The target was a putative zinc-binding protein from Archaea, possibly a single domain of the full protein. Its binding site lay mainly along a helix near the C-terminus, where charged and polar side chains surround exposed leucines, and extended onto neighboring loops. The binder was a nanobody (VHH), numbered here sequentially along the chain and not by an antibody scheme.

Target sequence: MEAGKQEECLCGGGPILVYACSGGSNVGQISNEVAKLLAVSGRARMSCAAGIGGHVGGIVESARAAEMSVVIDGCPLACAKKSFEHLGLKPGMHVVITDLGIKKSYNLNSVRKEEVDLVLNHVANRLPTPTKVQI

Starting nanobody: QVQLVESGGGLVQPGGRLRLSCAASGFSVDDAILQWYRQSPGTERELVAAILIKTGLTDYGDSVKGRFTISRDNAKTTVYLEMNSLKPEDTATYYCSAFEDGENYWGRGTQVTVSS

Backbone model:
Amino acid sequence: MEAGKQEECLCGGGPILVYACSGGSNVGQISNEVAKLLAVSGRARMSCAAGIGGHVGGIVESARAAEMSVVIDGCPLACAKKSFEHLGLKPGMHVVITDLGIKKSYNLNSVRKEEVDLVLNHVANRLPTPTKVQI
Amino acid sequence: QVQLVESGGGLVQPGGRLRLSCAASGFSVDDAILQWYRQSPGTERELVAAILIKTGLTDYGDSVKGRFTISRDNAKTTVYLEMNSLKPEDTATYYCSAFEDGENYWGRGTQVTVSS
């Protein structure tokens, strides 16, 4: 609850939060880059998947209050999604980057901009359309 | 200057087929995502299909998955949308788009009408 002054709402207008697995492979790092780009562009706020897995109260409560939680995992192990499920939470959107046809590699220098853009485009086109949001 | 020119729209009966074409010029093809969007009156544009030019990886909107196929002609920077099993709800203006470096570029659109 780092933004404690959002209480003018009429209920149902919470932020969109994005969580990346940020794992040790190219697809894990793509998840992190996509989450960062969504946050920088104002389409979502980036939150901490580790805080979900660690049961950090403020982070968990933000996930409960969000309009939508977007959870991006690099591979089918789905670590970020499993952290949500461990708390009884369901992501509003779950993306597995390898399901988009991007091949997993443990070479972290192999993160490709065009693959980041494909995943970004996939997520962005499935978000609720805001009137206009710049933070 | 990016230029995108759509063609192939028209009137078709439910269950019918159409093929849309988009001729793309004015940018480097290798790093782009070429896309089809559609918009019906009173709605927002929605993604129909996308193709990552460099690898051929595709993405589809949920409502068209399994019915529509995006492809490209490697020699000409032309993308195609093969539209099968058309439904009245597919009626829309279809726009070709290029996505590169966080920017979308748009064509003028071609009308598709599915009606008996």

Binding was never measured, and all the structures and effects described here came from computational prediction.

In the starting model, the nanobody's CDR1 placed I33 against target D117 and L118, while its Q35 hydrogen-bonded to target N121. From CDR2, K54 and D59 formed salt bridges with target E114 and R126, respectively. From CDR3, F99 rested on target D117, and D101 paired with target K113. The framework also took part, with Y37 and L47 meeting target N125, and E44 meeting target T129. Each mutant carried swaps in the nanobody and was compared with the current lead from which it was made, initially this starting design.

Modeling suggested that, upon L57→M/D101→E, the binder lost affinity for the target. Binder L57 had nestled against target G101, I102 and L118, and binder D101 had paired with target K113. Both swaps kept the chemical class but lengthened the side chain, which may have spoiled a close fit. The mutant could not be placed reliably on the target, so its contacts were unknown.

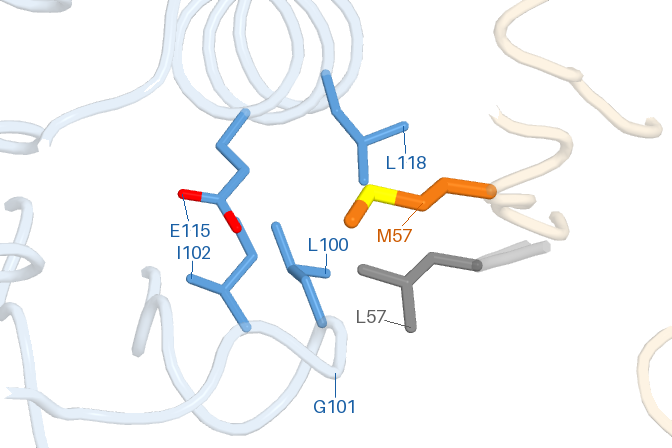
L57→M near target G101, I102 and L118, with the old side chain in gray, the new one in orange and target residues in blue. The close-ups each come from a single predicted structure, whose polar contacts are dashed; the description keeps to bonds found in a majority of the models.

The predicted effect of K54→S/L57→V on affinity was detrimental. Serine could not reproduce the salt bridge from binder K54 to target E114, and valine offered less hydrocarbon than leucine to the patch around target L118. Either loss could have mattered, but no dependable bound structure emerged.

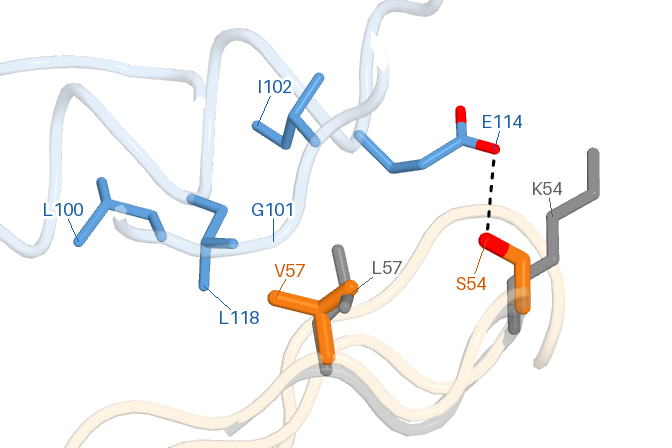
K54→S/L57→V, with target G101, I102, E114 and L118.

D59→H/F99→Y was expected to lower affinity sharply. Binder D59 had both hydrogen-bonded to target H122 and paired with target R126, and histidine lacks the negative charge for that pairing. Tyrosine added a hydroxyl to the ring lying against target D117. The mutant's position on the target was uncertain, and the two effects could not be separated.

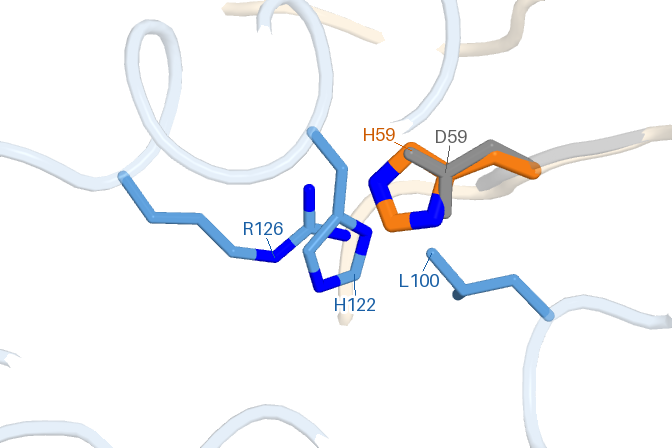
D59→H, overlaid on the earlier design's pose, with target L100, H122 and R126.

With Q35→N/K54→Y, recognition of the target was predicted to deteriorate greatly. The first swap shortened the amide side chain that bonded to target N121, and the second put a bulky, neutral ring in place of the charge facing target E114. The model settled on no trustworthy arrangement, and this mutant alone could not show which swap was responsible.

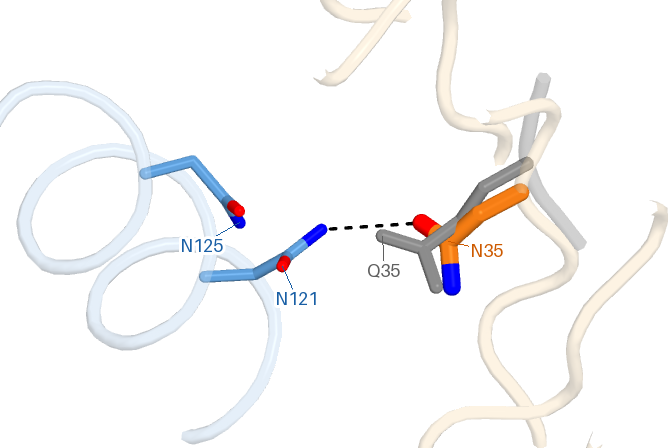
Q35→N beside target N121 and N125.

Modeling indicated that, upon L52→Y/D59→N, the binder lost much of its affinity. Binder L52 had lain against target E114, where tyrosine may have been too large. Asparagine kept the shape of binder D59 but not its charge, so the salt bridge to target R126 was presumably forfeited. Neither explanation could be checked against a reliable complex.

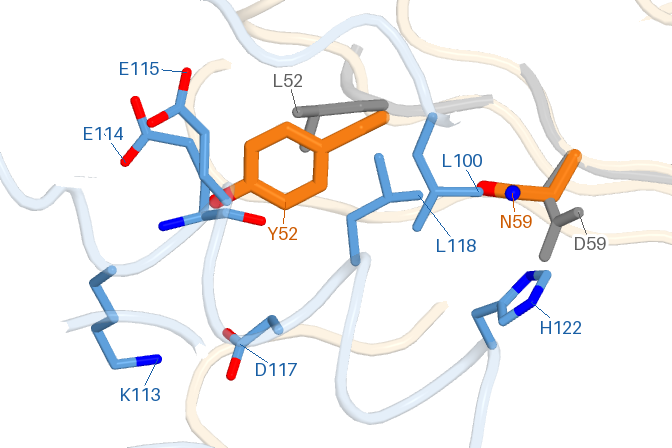
L52→Y/D59→N, superposed on the earlier design's pose, with target residues including E114, L118 and H122.

The computed effect of L52→M on affinity was unfavorable, and the binding geometry became uncertain. Because this swap came alone and preserved hydrophobicity, it suggested that the position beside target E114 suited leucine's compact, branched shape better than a flexible, linear chain.

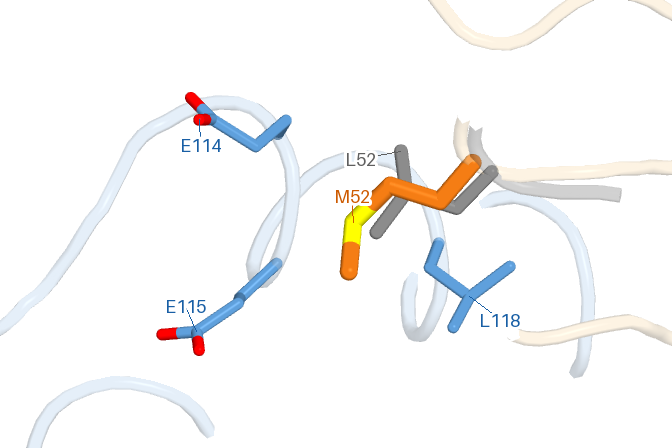
L52→M near target E114, E115 and L118.

L57→I/E100→Q was expected to raise affinity, and this mutant became the current lead. Binder I57 kept the contacts with target G101 and L118 but gave up that with I102. Binder E100 had had no consistent partner, whereas Q100 grazed target D117. Removing a negative charge near that aspartate may have eased repulsion, or isoleucine may have fitted better, but neither swap was tested alone.

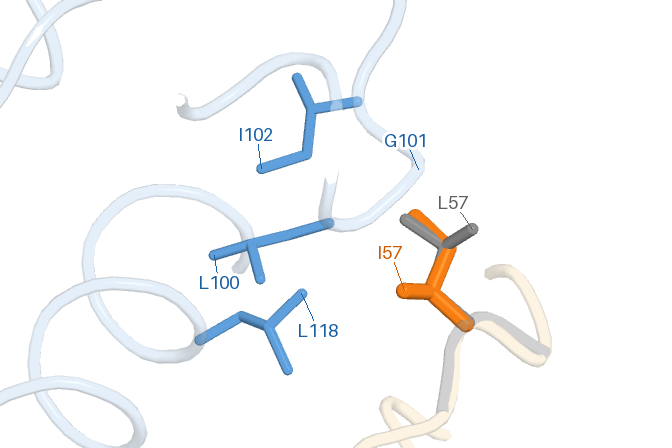
L57→I among target L100, G101, I102 and L118.

With D101→K, recognition was predicted to worsen. In the current lead, binder D101 leaned on target K113 and formed a salt bridge with it, although it also lay near the like charge of target D117. Lysine made no lasting contact with either. Elsewhere, binder L52 reached target L118 and binder D62 paired with target R126, but binder K54 lost its salt bridge to target E114, and binder I57 its contact with target L118. Reversing the charge thus appeared to disturb the interface well beyond CDR3.

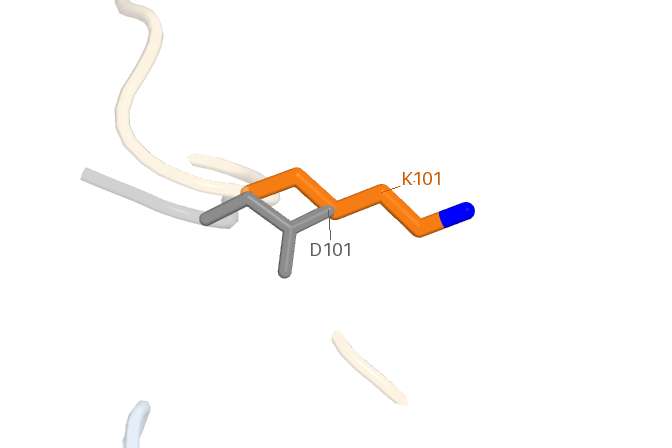
D101→K, with the old binder laid onto the new pose and no target residue near enough to draw.

Modeling suggested that D31→Y cost the binder affinity. Binder D31 had sat near the like charge of target E114, and tyrosine replaced that apparent repulsion with direct packing against the glutamate. The contacts therefore did not explain the result.

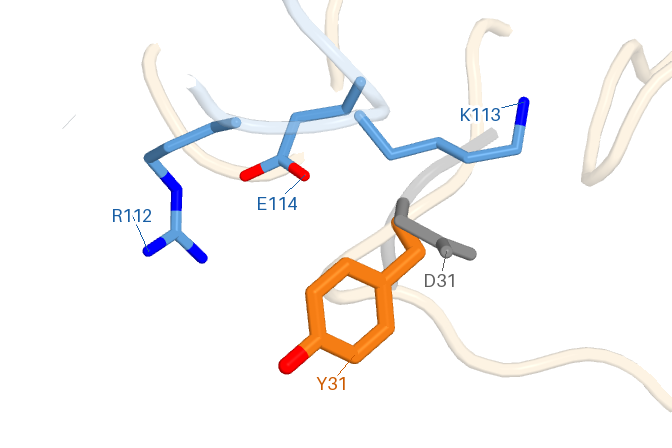
D31→Y beside target R112, K113 and E114.

The predicted effect of I57→N on affinity was detrimental. Asparagine hydrogen-bonded to the backbone of target L100 and stayed against target L118, which binder L52 now also reached, but it no longer covered target G101. The new bond probably did not repay the lost hydrophobic contact and the cost of stripping water from an amide.

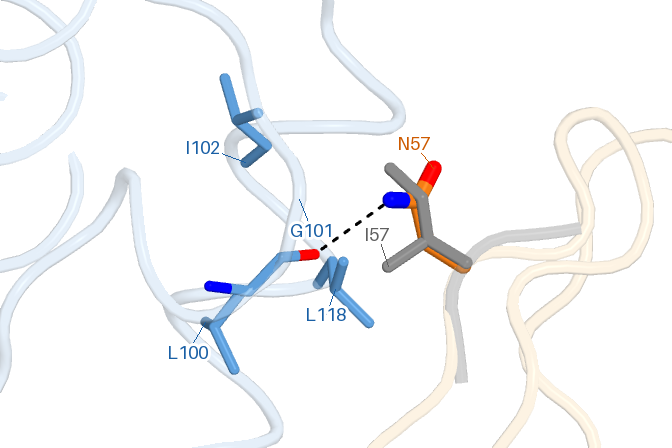
I57→N with target L100, G101, I102 and L118.

D101→S was expected to lower affinity. Serine only brushed target K113 and D117, leaving the lysine without its salt bridge. Binder L52 gained contact with target L118, while binder K54 again lost its pairing with target E114. Together with D101→K, this implied that the aspartate's attraction to target K113 outweighed any repulsion from target D117.

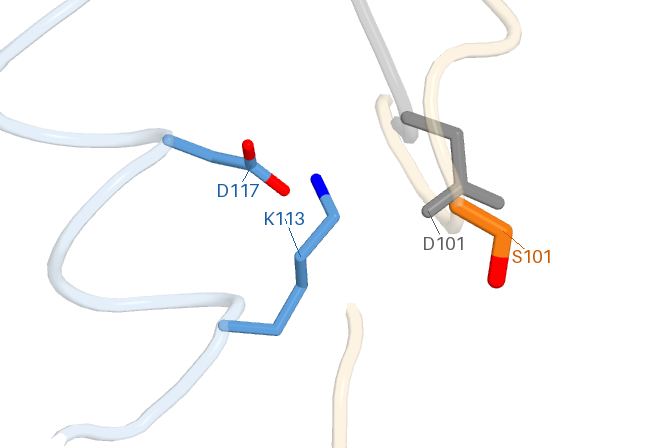
D101→S near target K113 and D117.

With Q35→N alone, recognition was predicted to improve greatly, and the swap was carried into the current lead. Asparagine hydrogen-bonded to target N121, as glutamine had. Binder L52 also gained contact with target L118, although that had happened in unsuccessful mutants too. Plausibly, the shorter amide made its bond with less loss of flexibility and let the surfaces sit closer. The earlier setback with Q35→N/K54→Y now pointed toward K54→Y, with the caveat that it had arisen in a different lead.

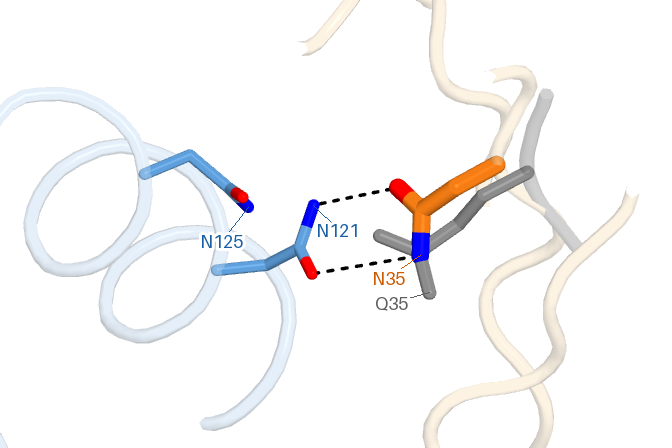
Q35→N with target N121 and N125.

Modeling suggested that, upon I33→V/G102→L, the binder gained affinity, and both swaps joined the current lead. Valine, though smaller, lay against target D117, L118 and N121 just as isoleucine had. Binder G102 had made no regular contact, whereas leucine came fleetingly within reach of target L37 and L120. A snugger CDR1, a little extra hydrophobic contact or a stiffer CDR3 could each have contributed.

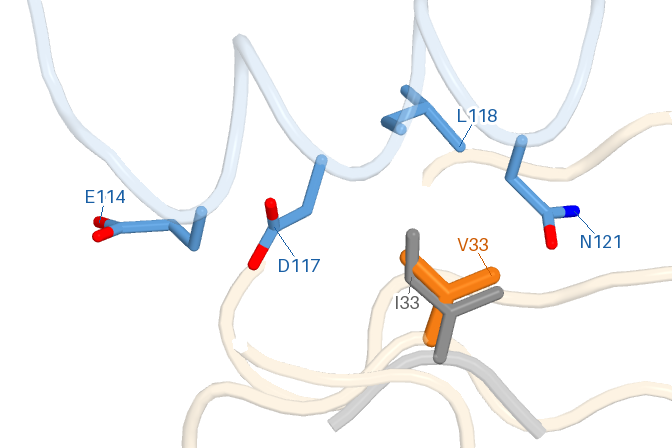
I33→V near target E114, D117, L118 and N121.

The computed effect of V33→D/K54→N on affinity was severely detrimental, and no credible binding mode was found. Aspartate brought a negative charge to where binder V33 had rested on target D117, L118 and N121, while asparagine removed the positive charge paired with target E114. Both made the binder more negative opposite an acidic stretch of helix, a likely source of repulsion.

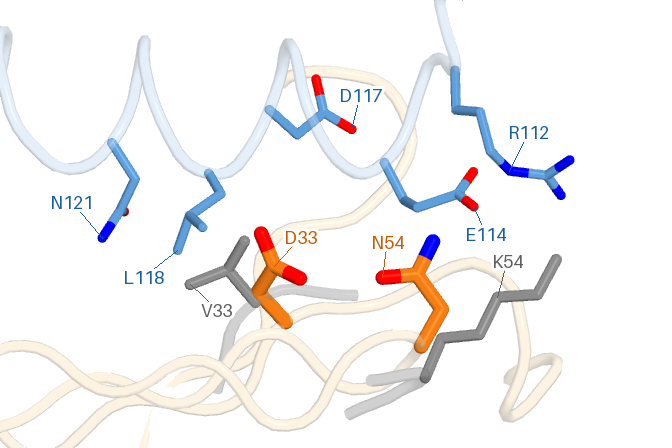
V33→D/K54→N, overlaid on the earlier design's pose, with target E114, D117, L118 and N121.

N35→Q/F99→Y was expected to reduce affinity drastically, and its placement on the target was unresolved. The first swap undid a large predicted gain and might alone have accounted for the result. Binder F99 by then lay against target D117, L120 and N121, where an added hydroxyl might have been hard to bury. Both mutants containing F99→Y fared very poorly, but neither isolated it.

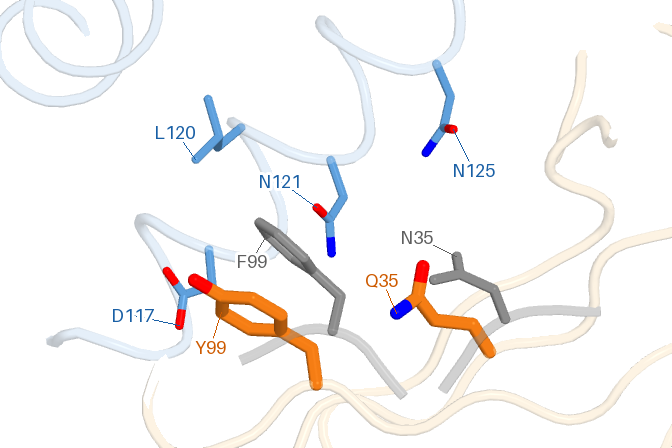
N35→Q/F99→Y with target D117, L120, N121 and N125.

With N35→S, recognition was predicted to deteriorate steeply. Serine scarcely reached target N121 and lost the hydrogen bond, and binder V33 and F99 lost their contacts with that residue as well. The bond from binder N35 therefore seemed to hold the surrounding packing together, with serine too short for the role and glutamine longer than ideal.

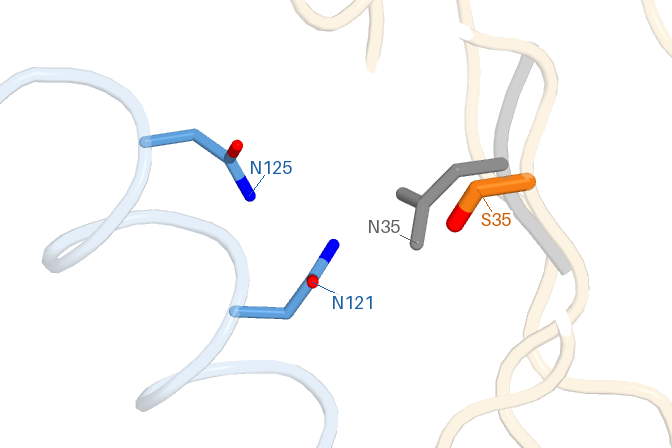
N35→S beside target N121 and N125.

The best design overall was the lead established by I33→V/G102→L. It differed from the start by I33→V/Q35→N/L57→I/E100→Q/G102→L and was predicted to bind far better, through a confidently modeled interface.

Final nanobody: QVQLVESGGGLVQPGGRLRLSCAASGFSVDDAVLNWYRQSPGTERELVAAILIKTGITDYGDSVKGRFTISRDNAKTTVYLEMNSLKPEDTATYYCSAFQDLENYWGRGTQVTVSS

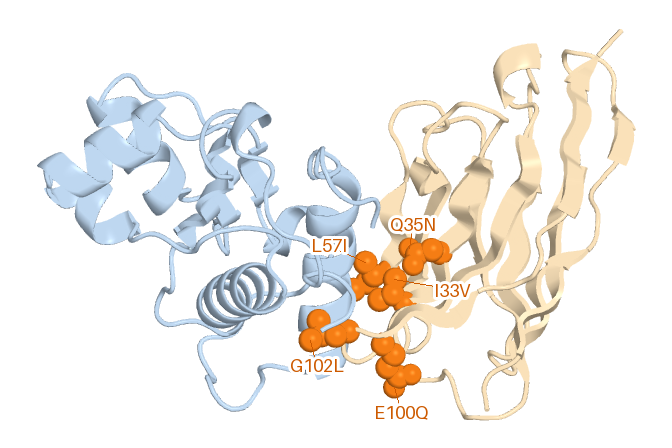
The whole final complex, with the target in pale blue, the binder in pale orange and side chains that differ from the start as orange spheres.

Taken together, the predictions favored a binder centered on target N121, with asparagine at binder position 35 supplying the hydrogen bond, and nonpolar V33 and F99 resting on the helix around it. They favored branched aliphatic side chains near target L118, namely leucine at binder position 52 and isoleucine at 57. Around this core, the preferred design kept complementary charges, with binder K54, D59 and D101 facing target E114, R126 and K113, respectively, although only position 101 was varied alone. Binder V33, I57, Q100 and L102 were adopted only in pairs, and the framework contacts with target N125 and T129 went untested.

In the binder, the predictions argued against a longer or shorter side chain than asparagine at 35, methionine at 52, a polar amide at 57, tyrosine at 31 and loss of the negative charge at 101. On the weaker evidence of paired swaps, they also disfavored an acid at 33, tyrosine at 99 and removal of the charge at 54 or 59.